# Mutating a minibinder against an actinomycete cupin

The binder covers a largely hydrophobic surface of β-strands and adjoining loops on a mannose-6-phosphate isomerase-like protein, a member of the cupin superfamily from Actinomycetes. All structures and binding effects described here are inferred by computation, not observed.

Target sequence: MTLTPIELFASAIHLRPGGRIHAGPGPVDSGGDGWRLKAFHAKTGDDVRADHWQVNPDAEEIVSCVIGKIRLYLRPEEPGRREEEIRLTAGTAAIVPRGRWHRIQLDIPSTVMTITPPGGARLEKRAGPDPRYDRLHA

Starting binder, 85 residues: SSKKLISEFMIRLNKNTLLHIEIYRDDEKGEISIKIYDEDGLVVLFKYNKETRKISFQINEDVDDDVKAFALIIAAAIVLVLSNS

This is the structural model for those sequences.
């Protein structure tokens, strides 16, 4: 087998626990039992699903910024508390704990890499403003 | 030695940059090692020790900053996956 290069920005890359790597053109989230390494260029909030909270119930995720500047927000576990903000500049990464709802915000157009566990993330659209504690602008 | 190559593959970042990645596991030391090369040589050597939970790396400072960032993040991602299996 020749070692054919994986095109990082055009491939779904699956890594299995034994170190096996599979890649090819296909759906971004094709399922299966492999972890996913993804890289993408984000220009707008839609590219990072900024309107949604995400969670991986069974494992940690890495979110990283290769080029640009993004913010990672962790949703509070208690009502009335503020979102925890983690700033990611070029060459930095954060670990999202298992079971923590999170979202990504772009400060500028950025190149992002993520490693996500098998089974895909759960999504929840962000709620509208809470008049009691904070105002959120949709 | 007890160090074994368990996987290797290549990733193209753009038309000018092709990375070769080698993944090593040393079960006696509890160590995972990731070597990443470009056409000019080693870009990153990244190590993680499961027993001490320590990370170390060596990086070729002559390589462009974005390529170094890609290489470090790829290595860290691989270590994360292998550490969670």
């Amino acid at each position: 087998m020749t070692l054919t290069p994986i095109e990082l920005f055009a491939s779904a890359i699956h890594l299995r626990p034994g170190g096996r790597i599979h890649a090819g053109p296909g759906p971004v989230d094709s399922g299966g039992d492999g972890w996913r390494l993804k890289a993408f260029h984000a220009k707008t909030g839609d590219d990072v699903r900024a309107d949604h909270w995400q969670v991986n119930p069974d494992a940690e995720e890495i979110v990283s910024c290769v080029i640009g500047k993004i913010r990672l927000y962790l949703r509070p576990e208690e009502p009335g508390r503020r979102e925890e903000e983690i700033r990611l500049t070029a060459g930095t990464a954060a670990i999202v704990p298992r079971g923590r709802w999170h979202r990504i915000q772009l400060d500028i157009p950025s190149t992002v890499m993520t490693i996500t566990p098998p089974g895909g993330a759960r999504l929840e659209k962000r709620a509208g403003p809470d008049p009691r504690y904070d105002r959120l602008h949709a | 030695s007890s160090k074994k190559l368990i996987s290797e593959f290549m990733i193209r970042l753009n038309k000018n940059t092709l990375l070769h990645i080698e993944i090593y596991r040393d079960d006696e030391k509890g160590e995972i090692s990731i070597k990443i090369y470009d056409e000019d040589g080693l870009v990153v050597l990244f190590k993680y020790n499961k027993e001490t939970r320590k990370i170390s790396f060596q990086i070729n400072e002559d390589v462009d900053d974005d390529v170094k960032a890609f290489a470090l993040i790829i290595a860290a991602a691989i270590v994360l996956v292998l550490s969670n299996s």

The binder's first strand pairs with the target backbone at I6 and L8, while its helix lies across the target's sheet. Each variant is built on the best design so far, called the reference, and compared with it.

## A76I, A77V and L82K

The A76I, A77V, L82K variant loses much of its predicted affinity. In the reference helix, A77 rests against target I115, while A76 and L82 only graze the target. The variant cannot be placed reliably. Crowding or the new charge could be responsible, but no single mutation can be blamed.

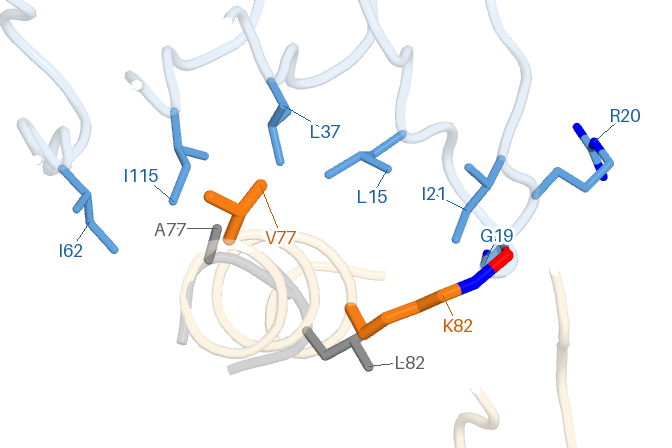
A77V and L82K, with old side chains in gray, new ones in orange, and target residues including L15, I21 and I115 in blue. The close-ups each come from a single predicted structure, whose polar contacts are dashed; the text follows the consensus of the predictions, so the two can differ.

## I74Y

The binder's helix receives I74Y, and predicted binding declines steeply. I74 lightly touches target M113, whereas tyrosine leaves no dependable binding mode. There may be too little room for a ring between helix and sheet.

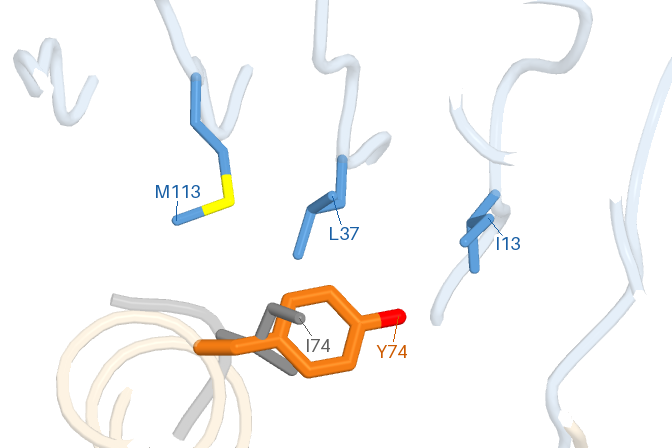
I74Y with target I13, L37 and M113.

## I6V

Predicted binding after I6V is essentially unchanged. In the binder's first strand, isoleucine skims target G18 and G19. Valine settles against G19, and binder I74 reaches target L37, without evident benefit. The reference stays.

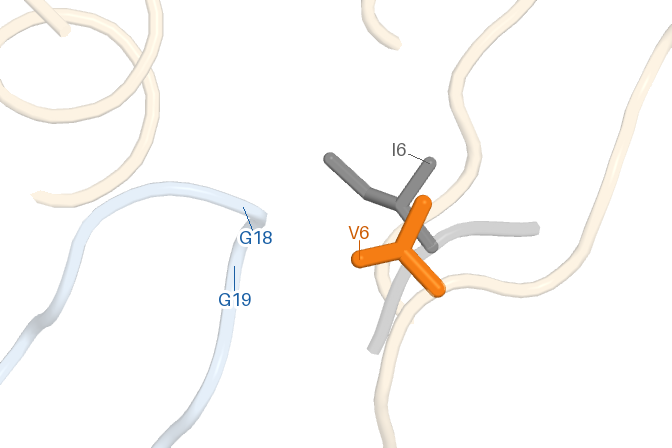
I6V beside target G18 and G19.

## M10K

Variant M10K is predicted to preserve affinity and is not adopted. Like methionine, lysine at this strand position lies against target L3 and P5 and shares a backbone hydrogen bond with target I6. Its aliphatic stem seems an adequate substitute.

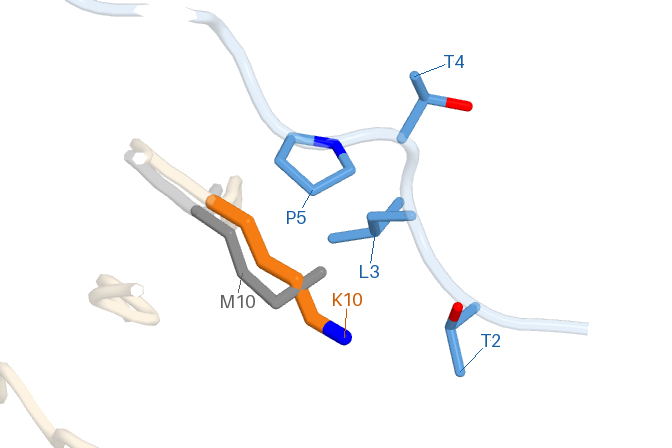
M10K with target T2, L3, T4 and P5.

## I6N and I74W

Computed against the reference, I6N with I74W is strongly negative for binding. Light contacts with target G18, G19 and M113 give way to an uncertain placement. The mutations are not separated, although the result echoes I74Y and fits a size limit at binder position 74.

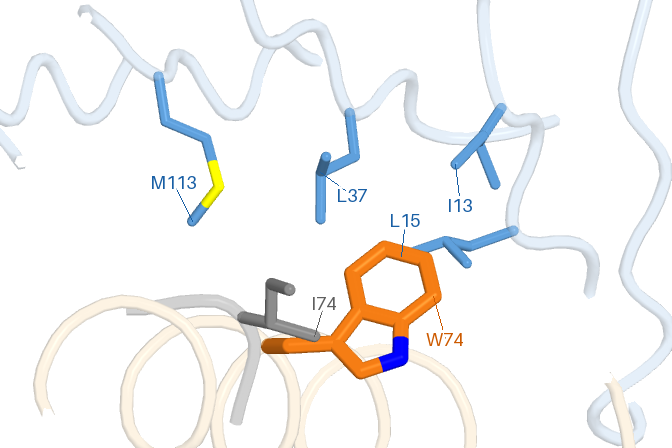
I74W among target I13, L15, L37 and M113.

## V81I

The V81I variant loses predicted affinity. V81, late in the binder's helix, nestles against target L15 and W35. With just one more carbon, the complex is no longer modelled with confidence, suggesting a tight fit.

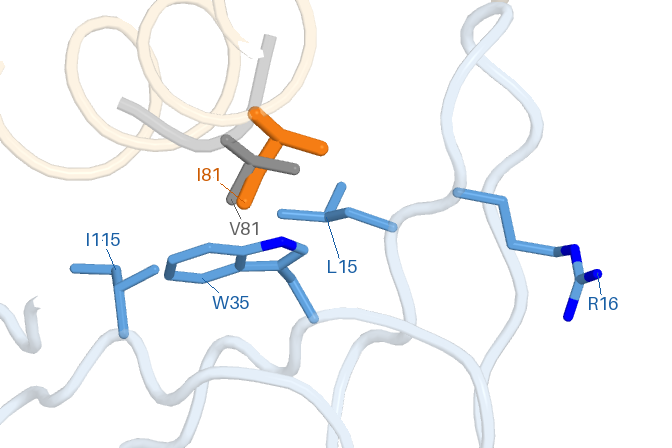
V81I with target L15, R16, W35 and I115.

## A76L

The helix receives A76L, and predicted binding improves. Alanine hardly reaches target I62, whereas leucine sits against it, plausibly filling a hydrophobic gap. Binder S7 and L82 also gain contact with target G19 and G18, respectively. This variant becomes the reference.

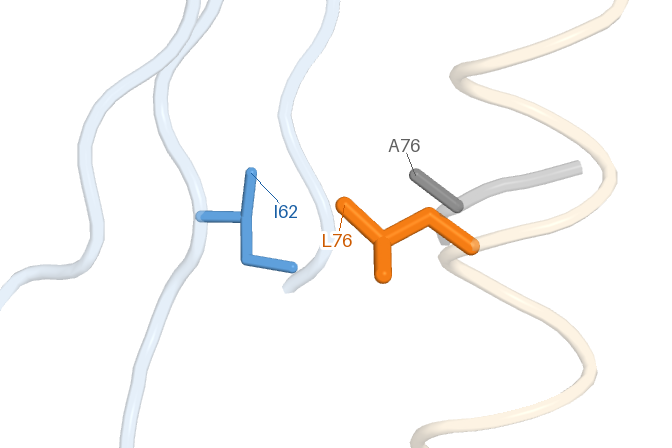
A76L beside target I62.

## K68R

Predicted binding after K68R is improved, and the mutation is kept. Neither side chain at this helix position makes lasting contact with the target. Binder I23 newly meets target G19, but the contacts offer no direct explanation.

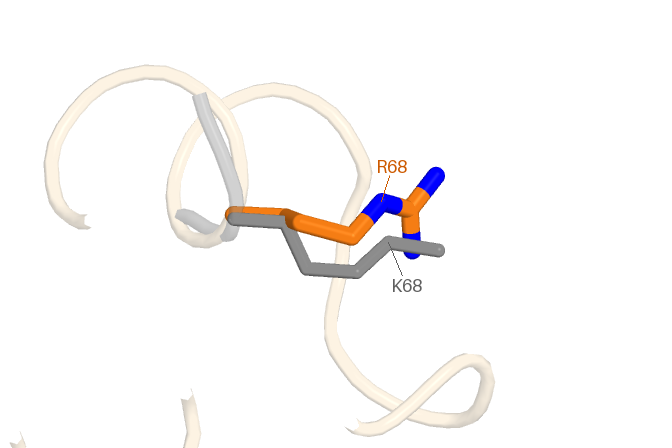
K68R, with no target residue near enough to draw.

## E39D, D66E and L80H

Variant E39D, D66E, L80H is predicted to enhance affinity. Binder loop residue 39 stays off the interface, and helix residue 66 touches target I67 as either acid. Binder H80 retains leucine's contacts with target W35 and I62, gives up I115, and hydrogen-bonds to the backbone of target E60. A ring that both packs and bonds may suit this partly polar spot, though its contribution is not isolated. All three mutations carry forward.

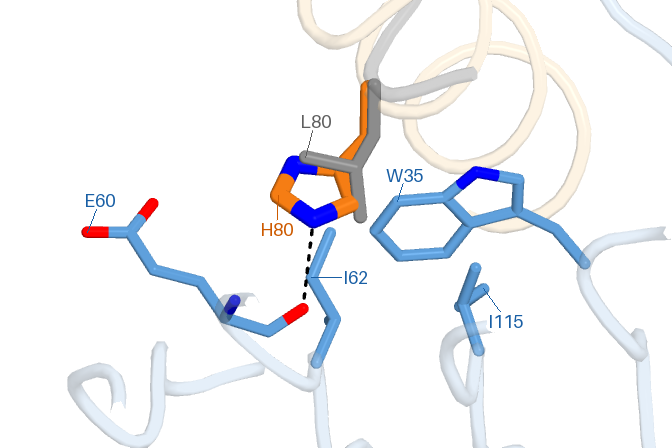
L80H with target W35, E60, I62 and I115.

## I11V

Computed against the reference, I11V is negative for binding. The shorter strand residue still meets target L8. Binder A77 gains target L37, but binder S7 and L82 lose their packing against target G19 and G18, perhaps reflecting an unfavorable shift. The reference keeps isoleucine.

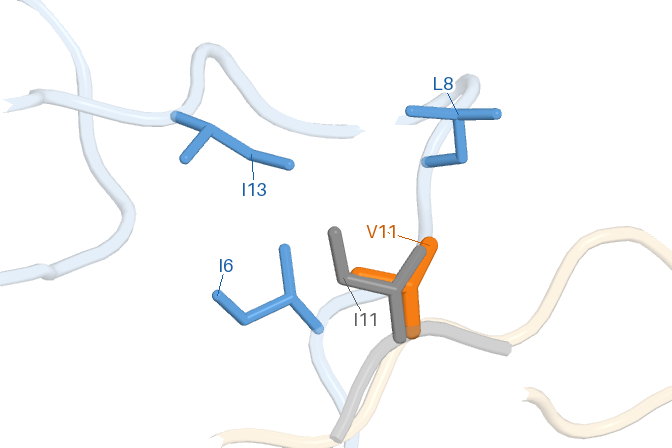
I11V with target I6, L8 and I13.

## I11V and I73A

The I11V, I73A variant gains predicted affinity and becomes the reference. Binder V11 holds on to target L8. In the helix, I73 spans target S64, V66 and M113, while alanine keeps only M113. However, binder A69, I74 and V81 now engage target V66, M113 and I115, respectively, as though the helix settles closer. Since I11V alone is unfavorable, I73A appears to supply the benefit, either independently or in concert with valine.

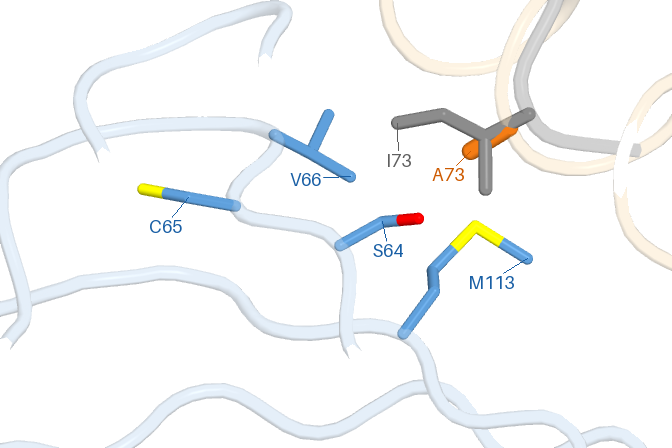
I73A facing target S64, C65, V66 and M113.

## N84K

The end of the helix receives N84K, with no appreciable change in predicted binding. Lysine keeps the contact with target W35 and adds a salt bridge to target E60, while the helix gains contacts with target L37 and R16. Water may compete with a salt bridge at this edge, limiting its worth. The reference stays.

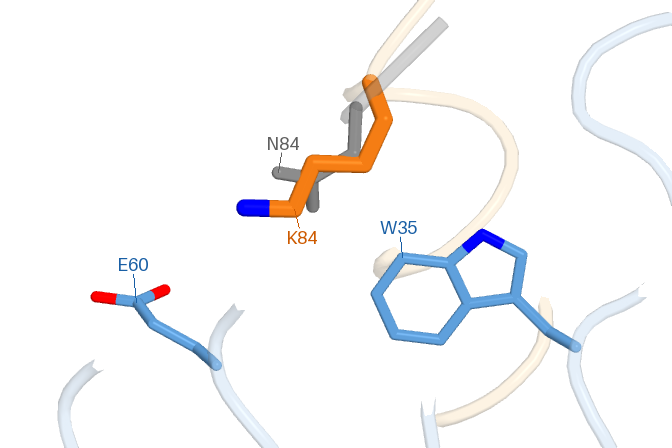
N84K with target W35 and E60.

## S7G

Predicted binding after S7G is improved. Serine's hydrogen bond to the backbone of target G19 disappears, and glycine only brushes target R20 and I21. In exchange, the backbones of binder L5 and I6 hydrogen-bond to target R20 and I21, respectively, and binder F9 shifts from target I21 to I13. Glycine's small size and flexibility may permit this added strand pairing. S7G joins the reference.

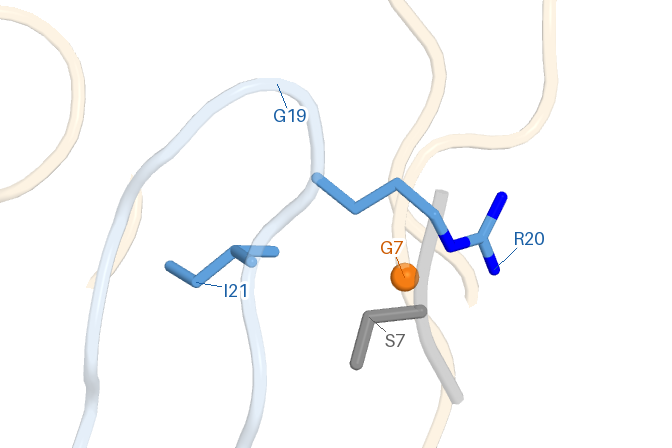
S7G beside target G19, R20 and I21.

## M10A, S33I and D40N

Variant M10A, S33I, D40N is predicted to preserve affinity and is not adopted. Binder A10 loses target L3 but keeps P5 and the backbone bond to target I6. Binder R12 also reaches target P5, possibly compensating. Binder positions 33 and 40, in a strand and a loop, remain off the interface.

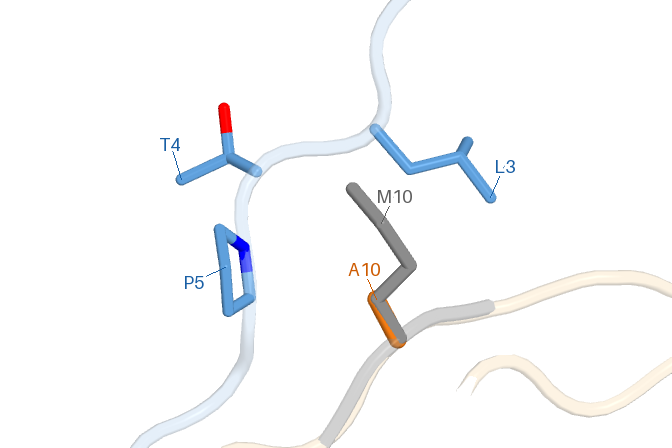
M10A with target L3, T4 and P5.

## F9N

Computed against the reference, F9N is strongly negative for binding. F9 projects from the binder's strand into target I13, L15 and A23. With asparagine, no reliable complex emerges, presumably because a small polar amide cannot fill this hydrophobic patch.

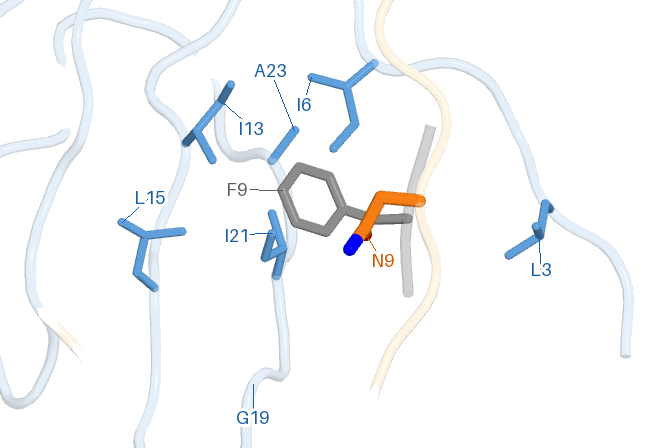
F9N among target residues including I13, L15, I21 and A23.

## R12H

The R12H variant suffers a large loss of predicted affinity. Binder R12 pairs its backbone with target I6 and L8 and lies along target E7, forming a salt bridge. Histidine leaves the binder's placement uncertain. Being shorter and mostly neutral, it probably cannot replace that charge pair.

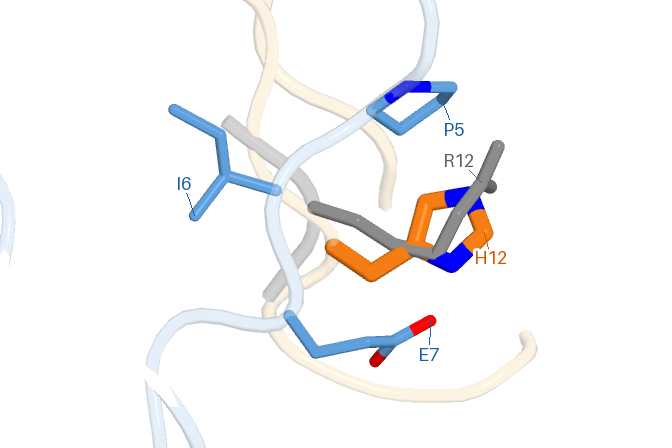
R12H beside target P5, I6 and E7.

## V81G

The helix receives V81G, and predicted binding declines sharply. Valine fits among target L15, P17, W35 and I115, a pocket glycine scarcely reaches. Binder L5 and I6 lose their hydrogen bonds, and binder F9 slips from target L15 toward I6 and I21. A cavity and a less stable helix are plausible causes. Together with V81I, this suggests a narrow size preference.

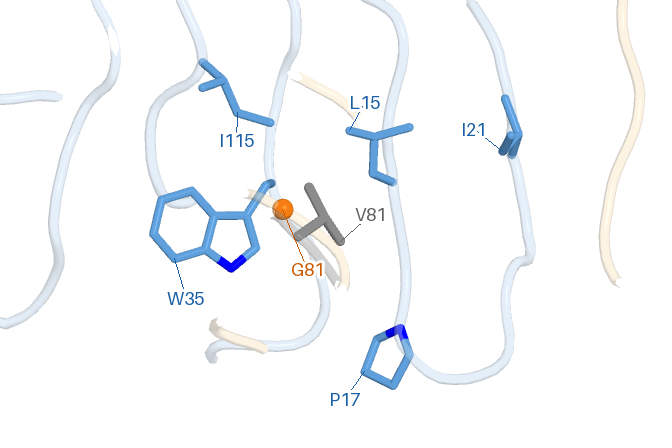
V81G with target L15, P17, I21, W35 and I115.

## F9R

Predicted binding after F9R is greatly reduced. Arginine lies against target I6 and I21 instead of I13, L15 and A23, and the backbone bonds from binder L5 and I6 vanish. As with asparagine, a polar side chain seems ill suited to the patch.

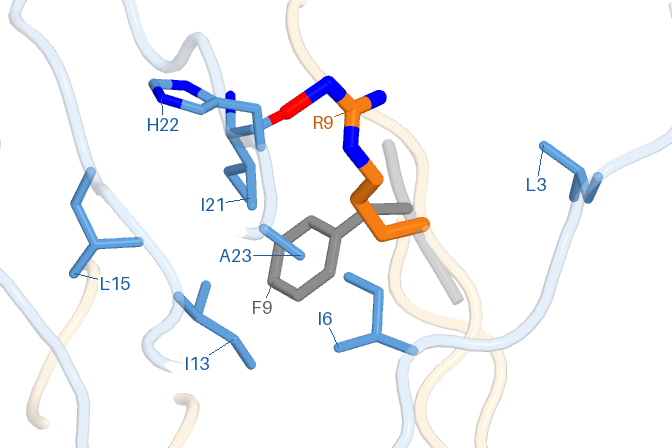
F9R among target residues including I6, I13, L15 and I21.

## M10A, G30N and N84K

Variant M10A, G30N, N84K is predicted to lower affinity and is set aside. Binder A10 again loses target L3, and K84 again pairs with target E60. Binder F9 gains target I6, while binder S85 loses target P17. Position 30, in the binder's third strand, makes no lasting contact. The other two mutations appear in neutral variants, which casts suspicion on G30N, but the combination could equally be responsible.

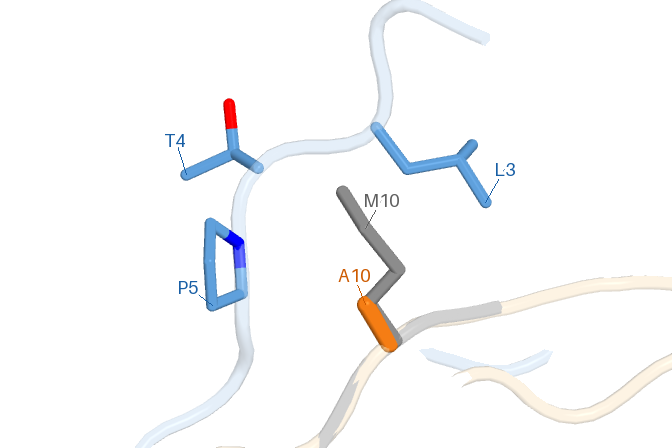
M10A beside target L3, T4 and P5.

## The final design and what the target favors

The best design is the reference established by S7G, carrying S7G, I11V, E39D, D66E, K68R, I73A, A76L and L80H. Its interface is modelled confidently, and its predicted binding is far better than that of the starting binder.

Final sequence: SSKKLIGEFMVRLNKNTLLHIEIYRDDEKGEISIKIYDDDGLVVLFKYNKETRKISFQINEDVDDEVRAFALAIALAIVHVLSNS

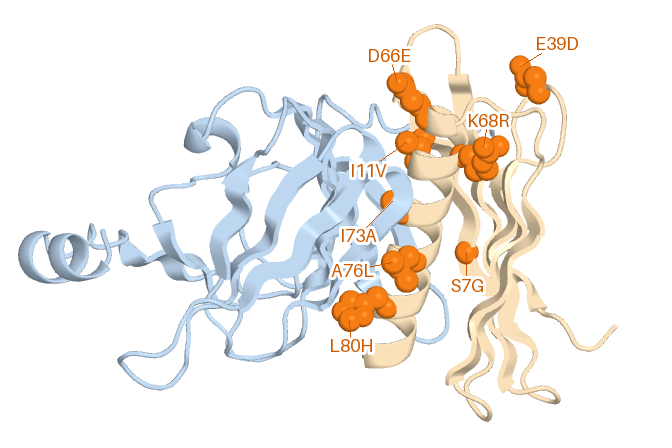
The final complex, with the target pale blue, the binder pale orange, and side chains that differ from the start as orange spheres.

Along the binder's first strand, the predictions favor backbone hydrogen bonds to target I6, L8, R20 and I21, helped by glycine at position 7. They favor phenylalanine at 9 for the hydrophobic patch and arginine at 12 opposite target E7. Position 10 is more tolerant, keeping its backbone bond with different side chains.

Along the helix, they favor a close fit to the sheet: alanine at 73, paired with valine at strand position 11, leucine at 76 against target I62, and valine at 81 between target L15 and W35. Binder F70, never mutated, covers target L8, F9, V66, T111 and M113. Histidine at 80 offers both packing and a hydrogen bond, though it is tested only in combination, and arginine at 68 helps for unclear reasons.

The predictions argue against large aromatics at binder position 74, polar or charged residues at 9, histidine at 12, and either enlarging or removing the side chain at 81. An extra salt bridge from position 84 brings no clear predicted gain.